Nanobody design against a carrier domain-containing protein from Microcystis

Target sequence: MTPQDPYRIKLNDLIREGISDPAIVLTADLHLEEDLGIDSLDKWELLARIEKEFNISLGWESLQKVDTVRSLYDIVSDALNNL

Starting nanobody, the binder (both chains are numbered sequentially): EVQLLESGGGLVQAGDSLRLSCAASGRTDSTRAYGWFRQAPGKEREFVAAIFLTFGSTYYADSVKGRFTISRDNAKNTVYLQMNSLKPEDTAIYYCAALVSGVFPNIYSPEYYDYWGQGTQVTVSS

Backbone model:
Amino acid sequence: MTPQDPYRIKLNDLIREGISDPAIVLTADLHLEEDLGIDSLDKWELLARIEKEFNISLGWESLQKVDTVRSLYDIVSDALNNL
Amino acid sequence: EVQLLESGGGLVQAGDSLRLSCAASGRTDSTRAYGWFRQAPGKEREFVAAIFLTFGSTYYADSVKGRFTISRDNAKNTVYLQMNSLKPEDTAIYYCAALVSGVFPNIYSPEYYDYWGQGTQVTVSS
């Protein structure tokens, strides 16, 4: 198990706010929609929450790239590196 | 189908507070968001606030940020608009709206919302 970046803990907390089943083990390979029930509108809301919580700008293009939990980690990491 | 009923409007003085309520009924389990809009005489209906239900995200018009708070009581299917530090320019009919379609968003446009209440009058005198 690789060490997690500190921002991933906060991201996982946000993702969990949208999941009704508290027993789900959140792993990077899970698909937001198929595995977690987070559809396109929910993804938009999640990205908006992330922008506020991390004080970053992601742009609407990021929505097209979000598929797995890992893809979300990557998008946020990239945005934080461009501050 | 969702039915929305606003209440809590009235006549107040500048600086006062009011809390509006929007009771939702019908097939509310598919609702994705609730919004408040307002319409002053001679003006178009304008966005005030919205709450999205999956992550609890809230959005506000610039003119009300810091003064108004949208919230929701899921157990009662009721959405609230707490309006503090009211100004005469807040005078309007306030409408509750519900989004049930998954269409991606122009949350600031009335056309985005699927169901509407009849409105409640708020009048703020100087």

All structures and effects described here are predictions from a structural model and have not been verified by measurement.

1. What happens when the starting binder takes F55Y+G56S in CDR2 and L99Y in CDR3? Result: predicted binding is greatly reduced. Originally, binder F55 rests against target E17, G18, D42, E45 and L46, the backbones of F55 and G56 hydrogen-bond to target E45, and binder L99 only grazes target L41. Each swap adds bulk and a hydroxyl, which may crowd the site, but the mutant has no reliable pose and no single swap can be blamed.

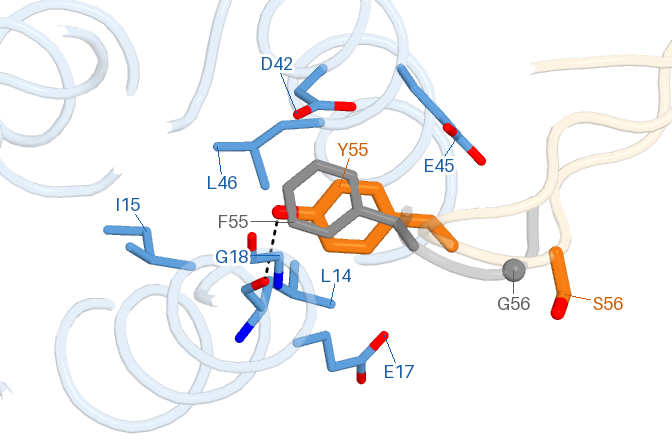
F55Y+G56S near target E17, G18, D42 and E45, with old side chains in gray, new ones in orange and target residues in blue. Each close-up shows one of several predicted models, with close polar atoms joined by dashes; some don't hold up in repeat predictions, and the text doesn't count them.

2. How does G56R fare alone? Result: it is predicted to stabilize the complex. The binder keeps its backbone hydrogen bond to target E45, and the arginine adds a salt bridge to target E17. A long, positive side chain reaching an acidic helix residue plausibly explains the gain. This mutant becomes the running best.

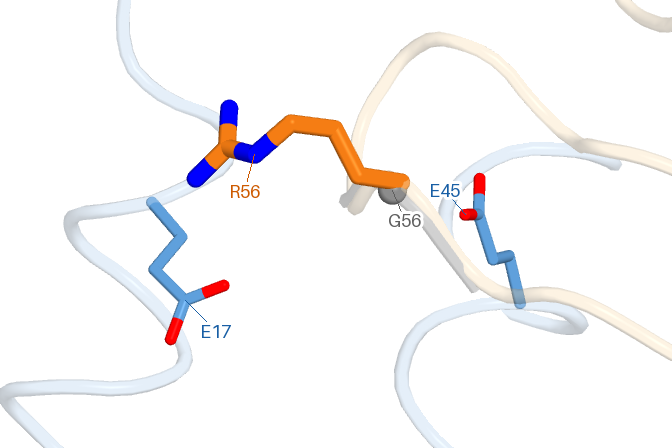
G56R with target E17 and E45.

3. What follows from F52L in CDR2 together with P105V+S109N in CDR3? Result: the mutant is a much poorer predicted binder. Binder F52 packs against target L41, W44 and E45, whereas leucine reaches only the last two. Binder P105 lies against target W60, but the valine finds no lasting partner, and position 109 has none before or after. Thinner nonpolar packing in both loops may be the cost.

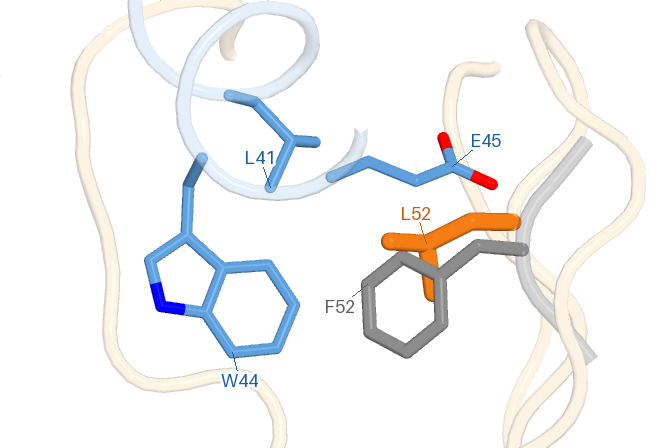
F52L with target L41, W44 and E45.

4. And what does F52L do by itself? Result: predicted affinity is lower than for the running best, though the drop is smaller than with all three swaps. Leucine again misses target L41, and binder S57 loses its packing on target R49. A new hydrogen bond from the backbone of binder G102 to target S40 does not make up for this. The broad phenylalanine ring probably spans L41 and W44 better than leucine can.

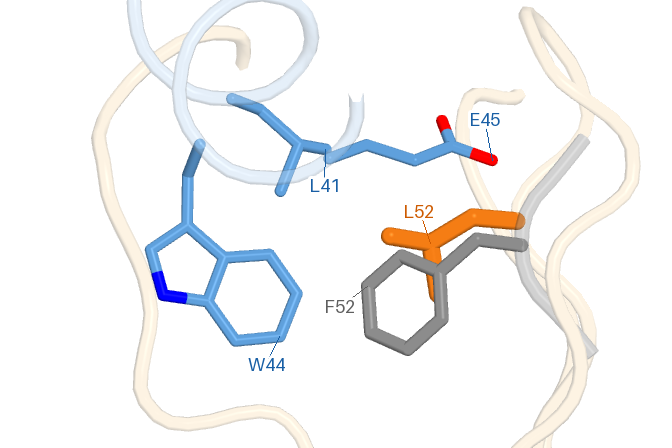
The single swap F52L beside target L41, W44 and E45.

5. What if glycine returns in CDR2 while CDR3 changes, in R56G+F104N+P105V? Result: predicted binding is improved, and the binder shifts its pose. The salt bridge to target E17 goes, as do the contacts of binder F104 with target L63 and binder P105 with target W60. N104 only brushes target S40, but V105 packs against target L41 and hydrogen-bonds through its backbone to target S40 and W44. Binder Y59 gains hydrogen bonds to the backbone of target W44 and A48, and binder F55 settles against target R49, while binder T54 leaves target G18 and D42.

Replacing proline frees a backbone NH, which may help, yet the same valine made no lasting contact in mutant 3, so its setting seems to matter. The new running best differs from the start only by F104N+P105V.

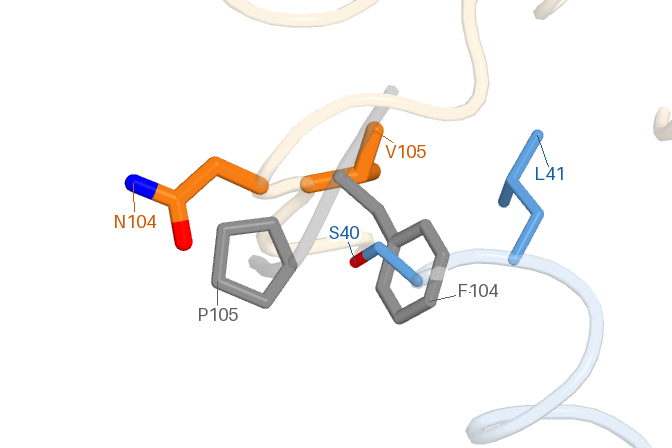
F104N+P105V with target S40 and L41, the old binder overlaid on the new pose.

6. How does the complex respond to F55Y+S57Q in CDR2 and I107L in CDR3? Result: the swaps are predicted to destabilize it strongly. Binder Y55 keeps most of the phenylalanine's contacts and adds a hydrogen bond to the backbone of target E17, while L107 lies against target W44 as isoleucine did. The clearest loss is at binder position 57. Serine hydrogen-bonds to target E45 through both backbone and side chain, whereas the longer glutamine makes neither bond and rests on target A48 and R49. That is a likely cause, though it is not tested alone.

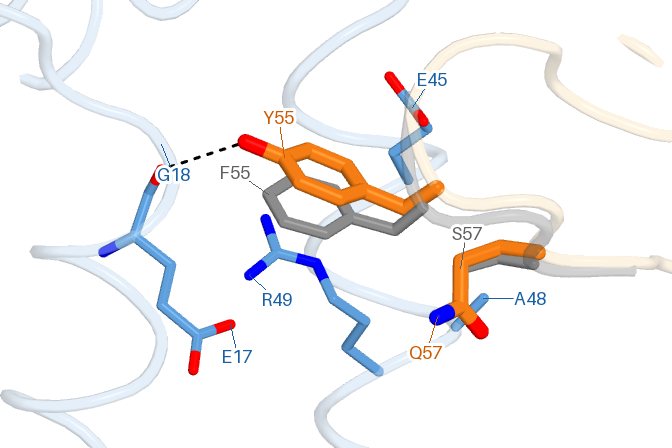
F55Y+S57Q with target E17, G18, E45, A48 and R49.

7. What comes of changing all three CDRs with R32N+F55T+I107Y? Result: this mutant is predicted to bind far worse, and no dependable pose emerges. In the running best, binder R32 in CDR1 forms salt bridges with target D39 and D42 and packs against target L41. A short, neutral asparagine cannot supply that charge pairing. Threonine also offers less surface than F55 to target E17, E45 and R49, and tyrosine is bulkier than I107 beside target W44. Any of these could contribute.

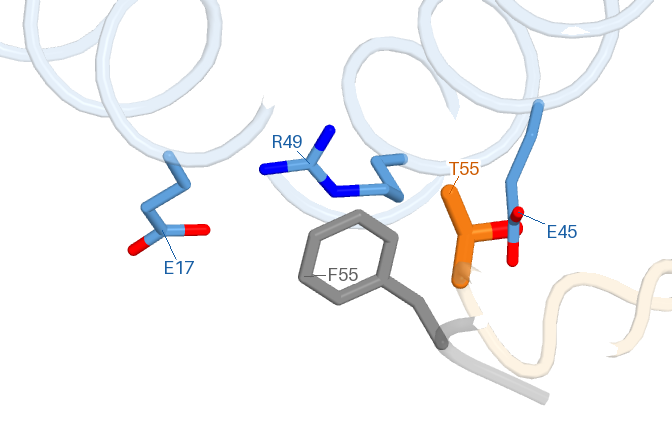
F55T with target E17, E45 and R49, the mutant overlaid on the earlier design's pose.

8. What is the effect of Y59F in CDR2 with S101T+I107V in CDR3? Result: predicted affinity is much lower. Binder F59 still packs against target W44 and A48, but without a hydroxyl it cannot hydrogen-bond to their backbone. V107 stays on target W44 with one carbon fewer, and T101 loses serine's faint touch on target L41. Binder G102 gains a backbone-to-backbone hydrogen bond with L41. The missing hydroxyl is one suspect, but the trimmed side chain at 107 or the branched one at 101 could matter as much.

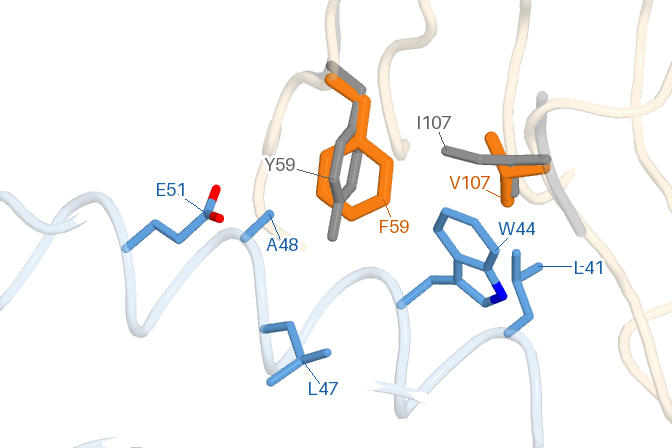
Y59F+I107V with target L41, W44, L47, A48 and E51.

9. What does an aromatic ring do in CDR3, with V105F? Result: the mutant is a far poorer predicted binder. The phenylalanine touches target S40, L41, W44, W60 and L63, but valine's backbone hydrogen bonds to S40 and W44 disappear. Binder Y59 loses its hydrogen bonds too, binder F55 leaves target R49, and binder T54 returns to target G18 and D42. The ring seems to undo the arrangement reached in mutant 5, so touching more residues need not mean a better fit.

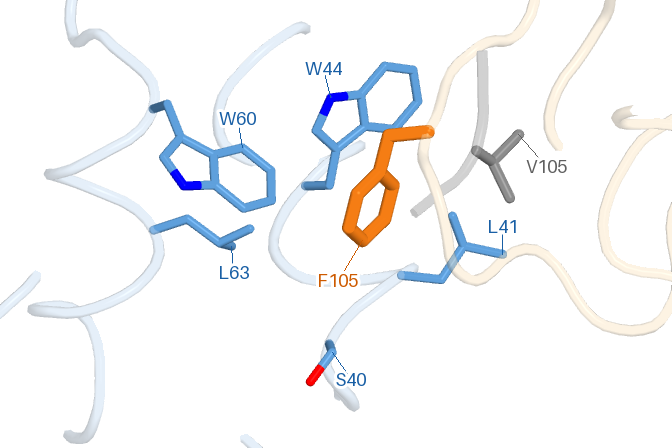
V105F with target S40, L41, W44, W60 and L63, the old binder overlaid on the new pose.

10. And what about removing that side chain, with V105G? Result: predicted binding is sharply reduced. Glycine holds no lasting contact with the target, the pose shifts, and binder T54, F55 and Y59 change partners as they did with phenylalanine. Glycine has a backbone NH, so that group alone is evidently not enough. Valine's compact, branched side chain probably seats the loop against target L41 and holds the backbone where it can bond.

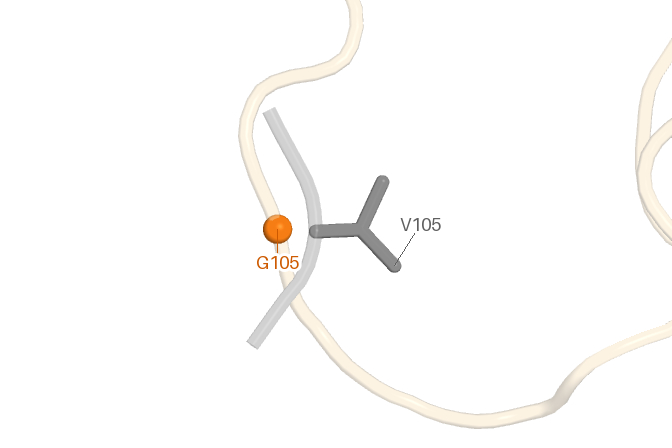
V105G, the old binder overlaid on the new pose, with no target residue near enough to be drawn.

11. How does R32L+F55H+L99Q, with a swap in each CDR, compare with the running best? Result: it is predicted to destabilize the complex severely, leaving no trustworthy pose. Leucine at binder position 32 cannot form salt bridges with target D39 and D42. Meanwhile, more polar side chains replace binder F55, which lies against target E17, E45 and R49, and binder L99, which now packs on target L41. As in mutant 7, the lost charge is a plausible but unisolated cause.

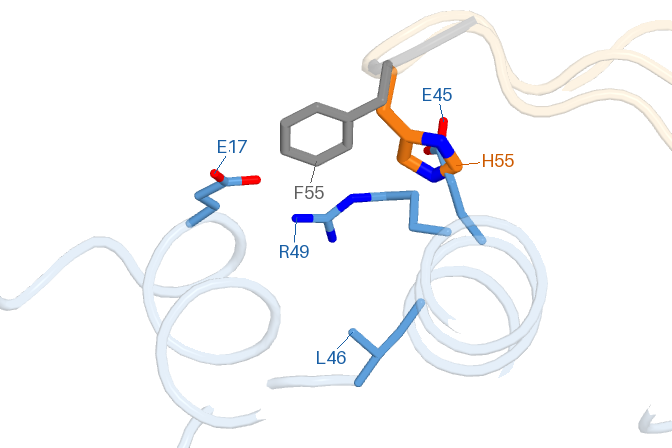
F55H with target E17, E45, L46 and R49, the mutant overlaid on the earlier design's pose.

12. What do the charged swaps F55R+S57R in CDR2 and N106E in CDR3 bring? Result: predicted affinity falls steeply, and the binder cannot be placed with confidence. Arginines might seem suited to target E17 and E45, but target R49 is also close and could repel them. They also replace the packing ring of binder F55 and the short hydrogen-bonding side chain of binder S57. Glutamate adds a charge where binder N106 rests on target W60. The separate effects remain unknown.

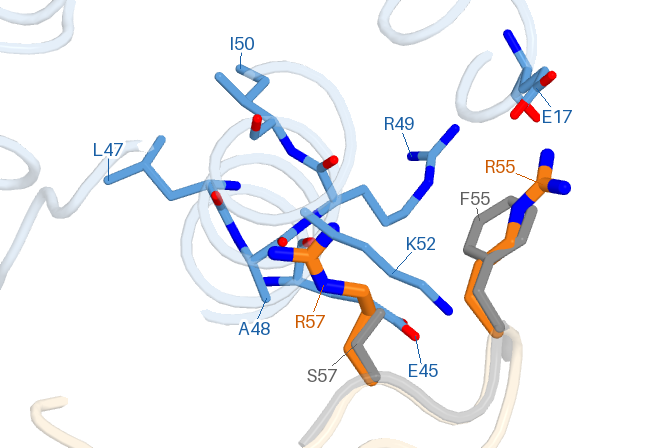
F55R+S57R near target E17, E45, A48 and R49, the mutant overlaid on the earlier design's pose.

13. Where does F52M+T54S in CDR2, joined by V105S in CDR3, lead? Result: the mutant is predicted to bind much worse and has no reliable pose. Binder T54 only skims target E45, so the other swaps are likelier causes. Flexible methionine replaces the ring of binder F52 against target L41, W44 and E45, and small, polar serine replaces binder V105 against L41. Single swaps have already shown both positions to be sensitive.

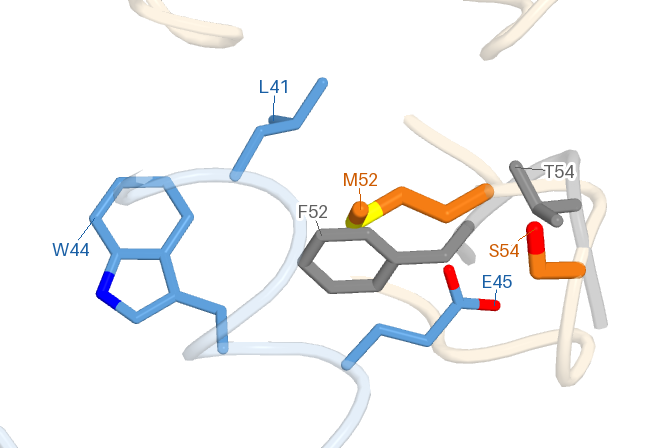
F52M+T54S with target L41, W44 and E45.

14. What does the single CDR2 swap Y59H do? Result: predicted binding is essentially unchanged. Tyrosine's packing and hydrogen bonds at target W44 and A48 give way to histidine's packing and hydrogen bond at target W60. Binder N106 leaves W60, and binder G102 gains a backbone-to-backbone bond with target L41. This looks like an even trade, so tyrosine's own bonds appear replaceable. The running best keeps Y59.

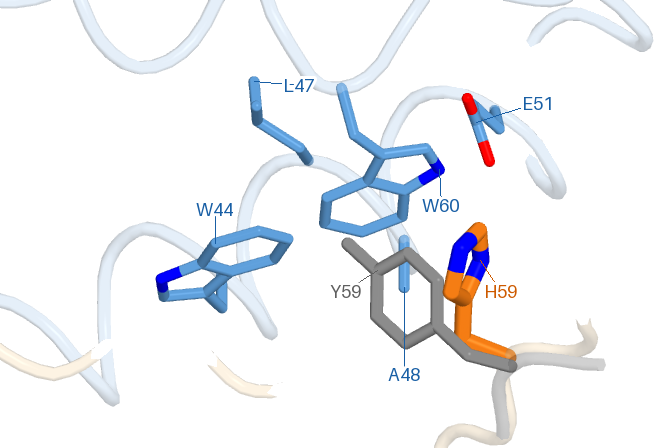
Y59H with target W44, L47, A48, E51 and W60.

15. How does the binder fare with D29F in CDR1, F55L in CDR2 and Y112S in CDR3? Result: it is a better predicted binder. Like the phenylalanine, binder L55 packs against target E17, E45 and R49 and keeps the backbone hydrogen bond to E45, so an aromatic ring is not required. Binder positions 29 and 112 have no steady target contact before or after. Elsewhere, binder V105 adds packing on target S40 and W44, binder G102 bonds to the backbone of target L41, and binder N106 leaves target W60. CDR3 may be seated more snugly, but the contacts do not reveal which swap is responsible. All three enter the running best.

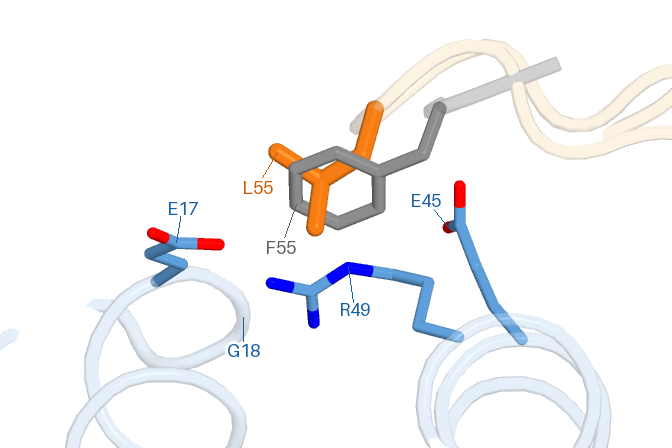
F55L with target E17, G18, E45 and R49.

16. What happens with F52Y+S57I in CDR2 and V105I in CDR3? Result: predicted binding is greatly reduced, with no dependable pose. Tyrosine adds a hydroxyl where binder F52 meets target L41, W44 and E45. Isoleucine at 57 removes the hydroxyl that bonds to target E45, and at 105 it adds a carbon where valine fits against target S40, L41 and W44. Crowding, the lost bond or both may be responsible.

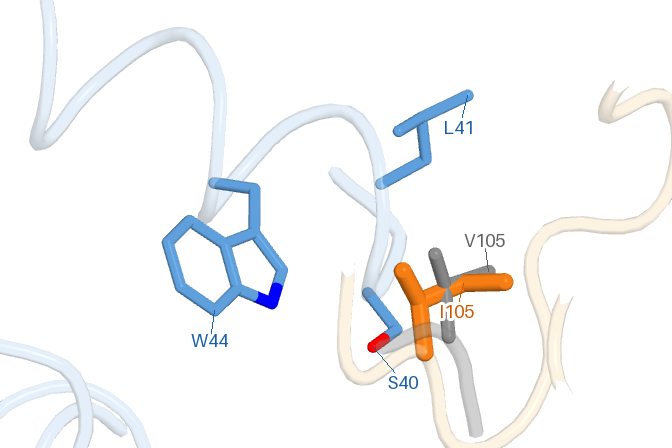
V105I with target S40, L41 and W44.

17. What is the outcome of F52Y in CDR2 with G102R+Y108W in CDR3? Result: this is a much poorer predicted binder, again without a trustworthy pose. In the running best, binder G102 makes backbone-to-backbone hydrogen bonds with target S40 and L41, a close approach that may leave no room for arginine. Binder F52 and Y108 both lie against target W44, and both grow larger. F52Y is never tried alone, so its share is uncertain.

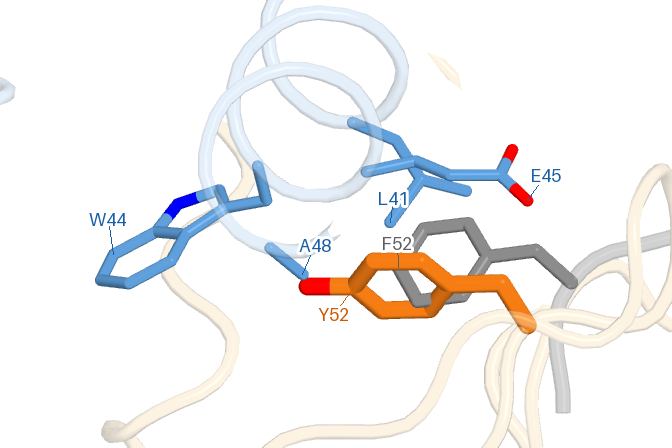
F52Y with target L41, W44, E45 and A48.

The best design overall is mutant 15, which carries D29F+F55L+F104N+P105V+Y112S. It has a confidently modelled interface and is predicted to bind far better than the starting nanobody.

Final sequence: EVQLLESGGGLVQAGDSLRLSCAASGRTFSTRAYGWFRQAPGKEREFVAAIFLTLGSTYYADSVKGRFTISRDNAKNTVYLQMNSLKPEDTAIYYCAALVSGVNVNIYSPESYDYWGQGTQVTVSS

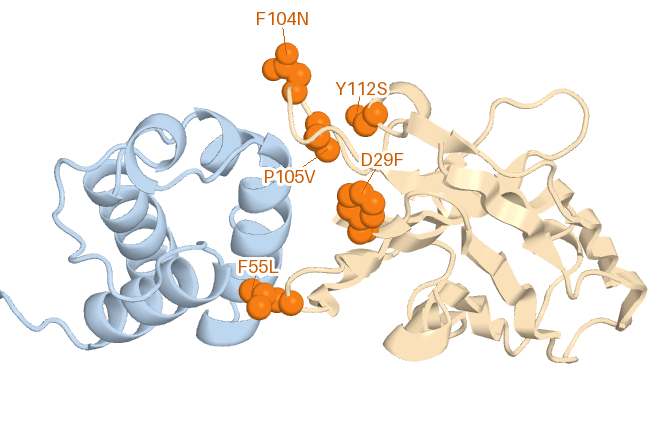
The whole final complex, with the target in pale blue, the binder in pale orange and side chains that differ from the start as orange spheres.

What does this target want from a binder? The predictions favor nonpolar cover for target L41 and W44, supplied by binder F52, L99, V105, I107 and Y108. The most direct evidence is for phenylalanine over leucine at 52 and, alongside N104, for valine over phenylalanine or glycine at 105. They also favor close backbone hydrogen bonding, from binder G102 and V105 to the target helix around S40, and from binder positions 55 to 57 to target E45.

Around that core, the favored design has a positive R32 facing target D39 and D42, a small hydroxyl-bearing S57 at target E45, and a nonpolar side chain at 55, leucine or phenylalanine, against target E17, E45 and R49. Binder position 59 accepts tyrosine or histidine, each a ring that can hydrogen-bond. Position 56 accepts glycine or arginine, whose salt bridge to target E17 helps in the starting design but is untested in the final one.

The predictions argue against shrinking F52 to leucine and against a ring or a missing side chain at 105. Less certainly, because these swaps come only in groups, they discourage removing the charge at 32, putting polar side chains at 55, and enlarging S57 or G102.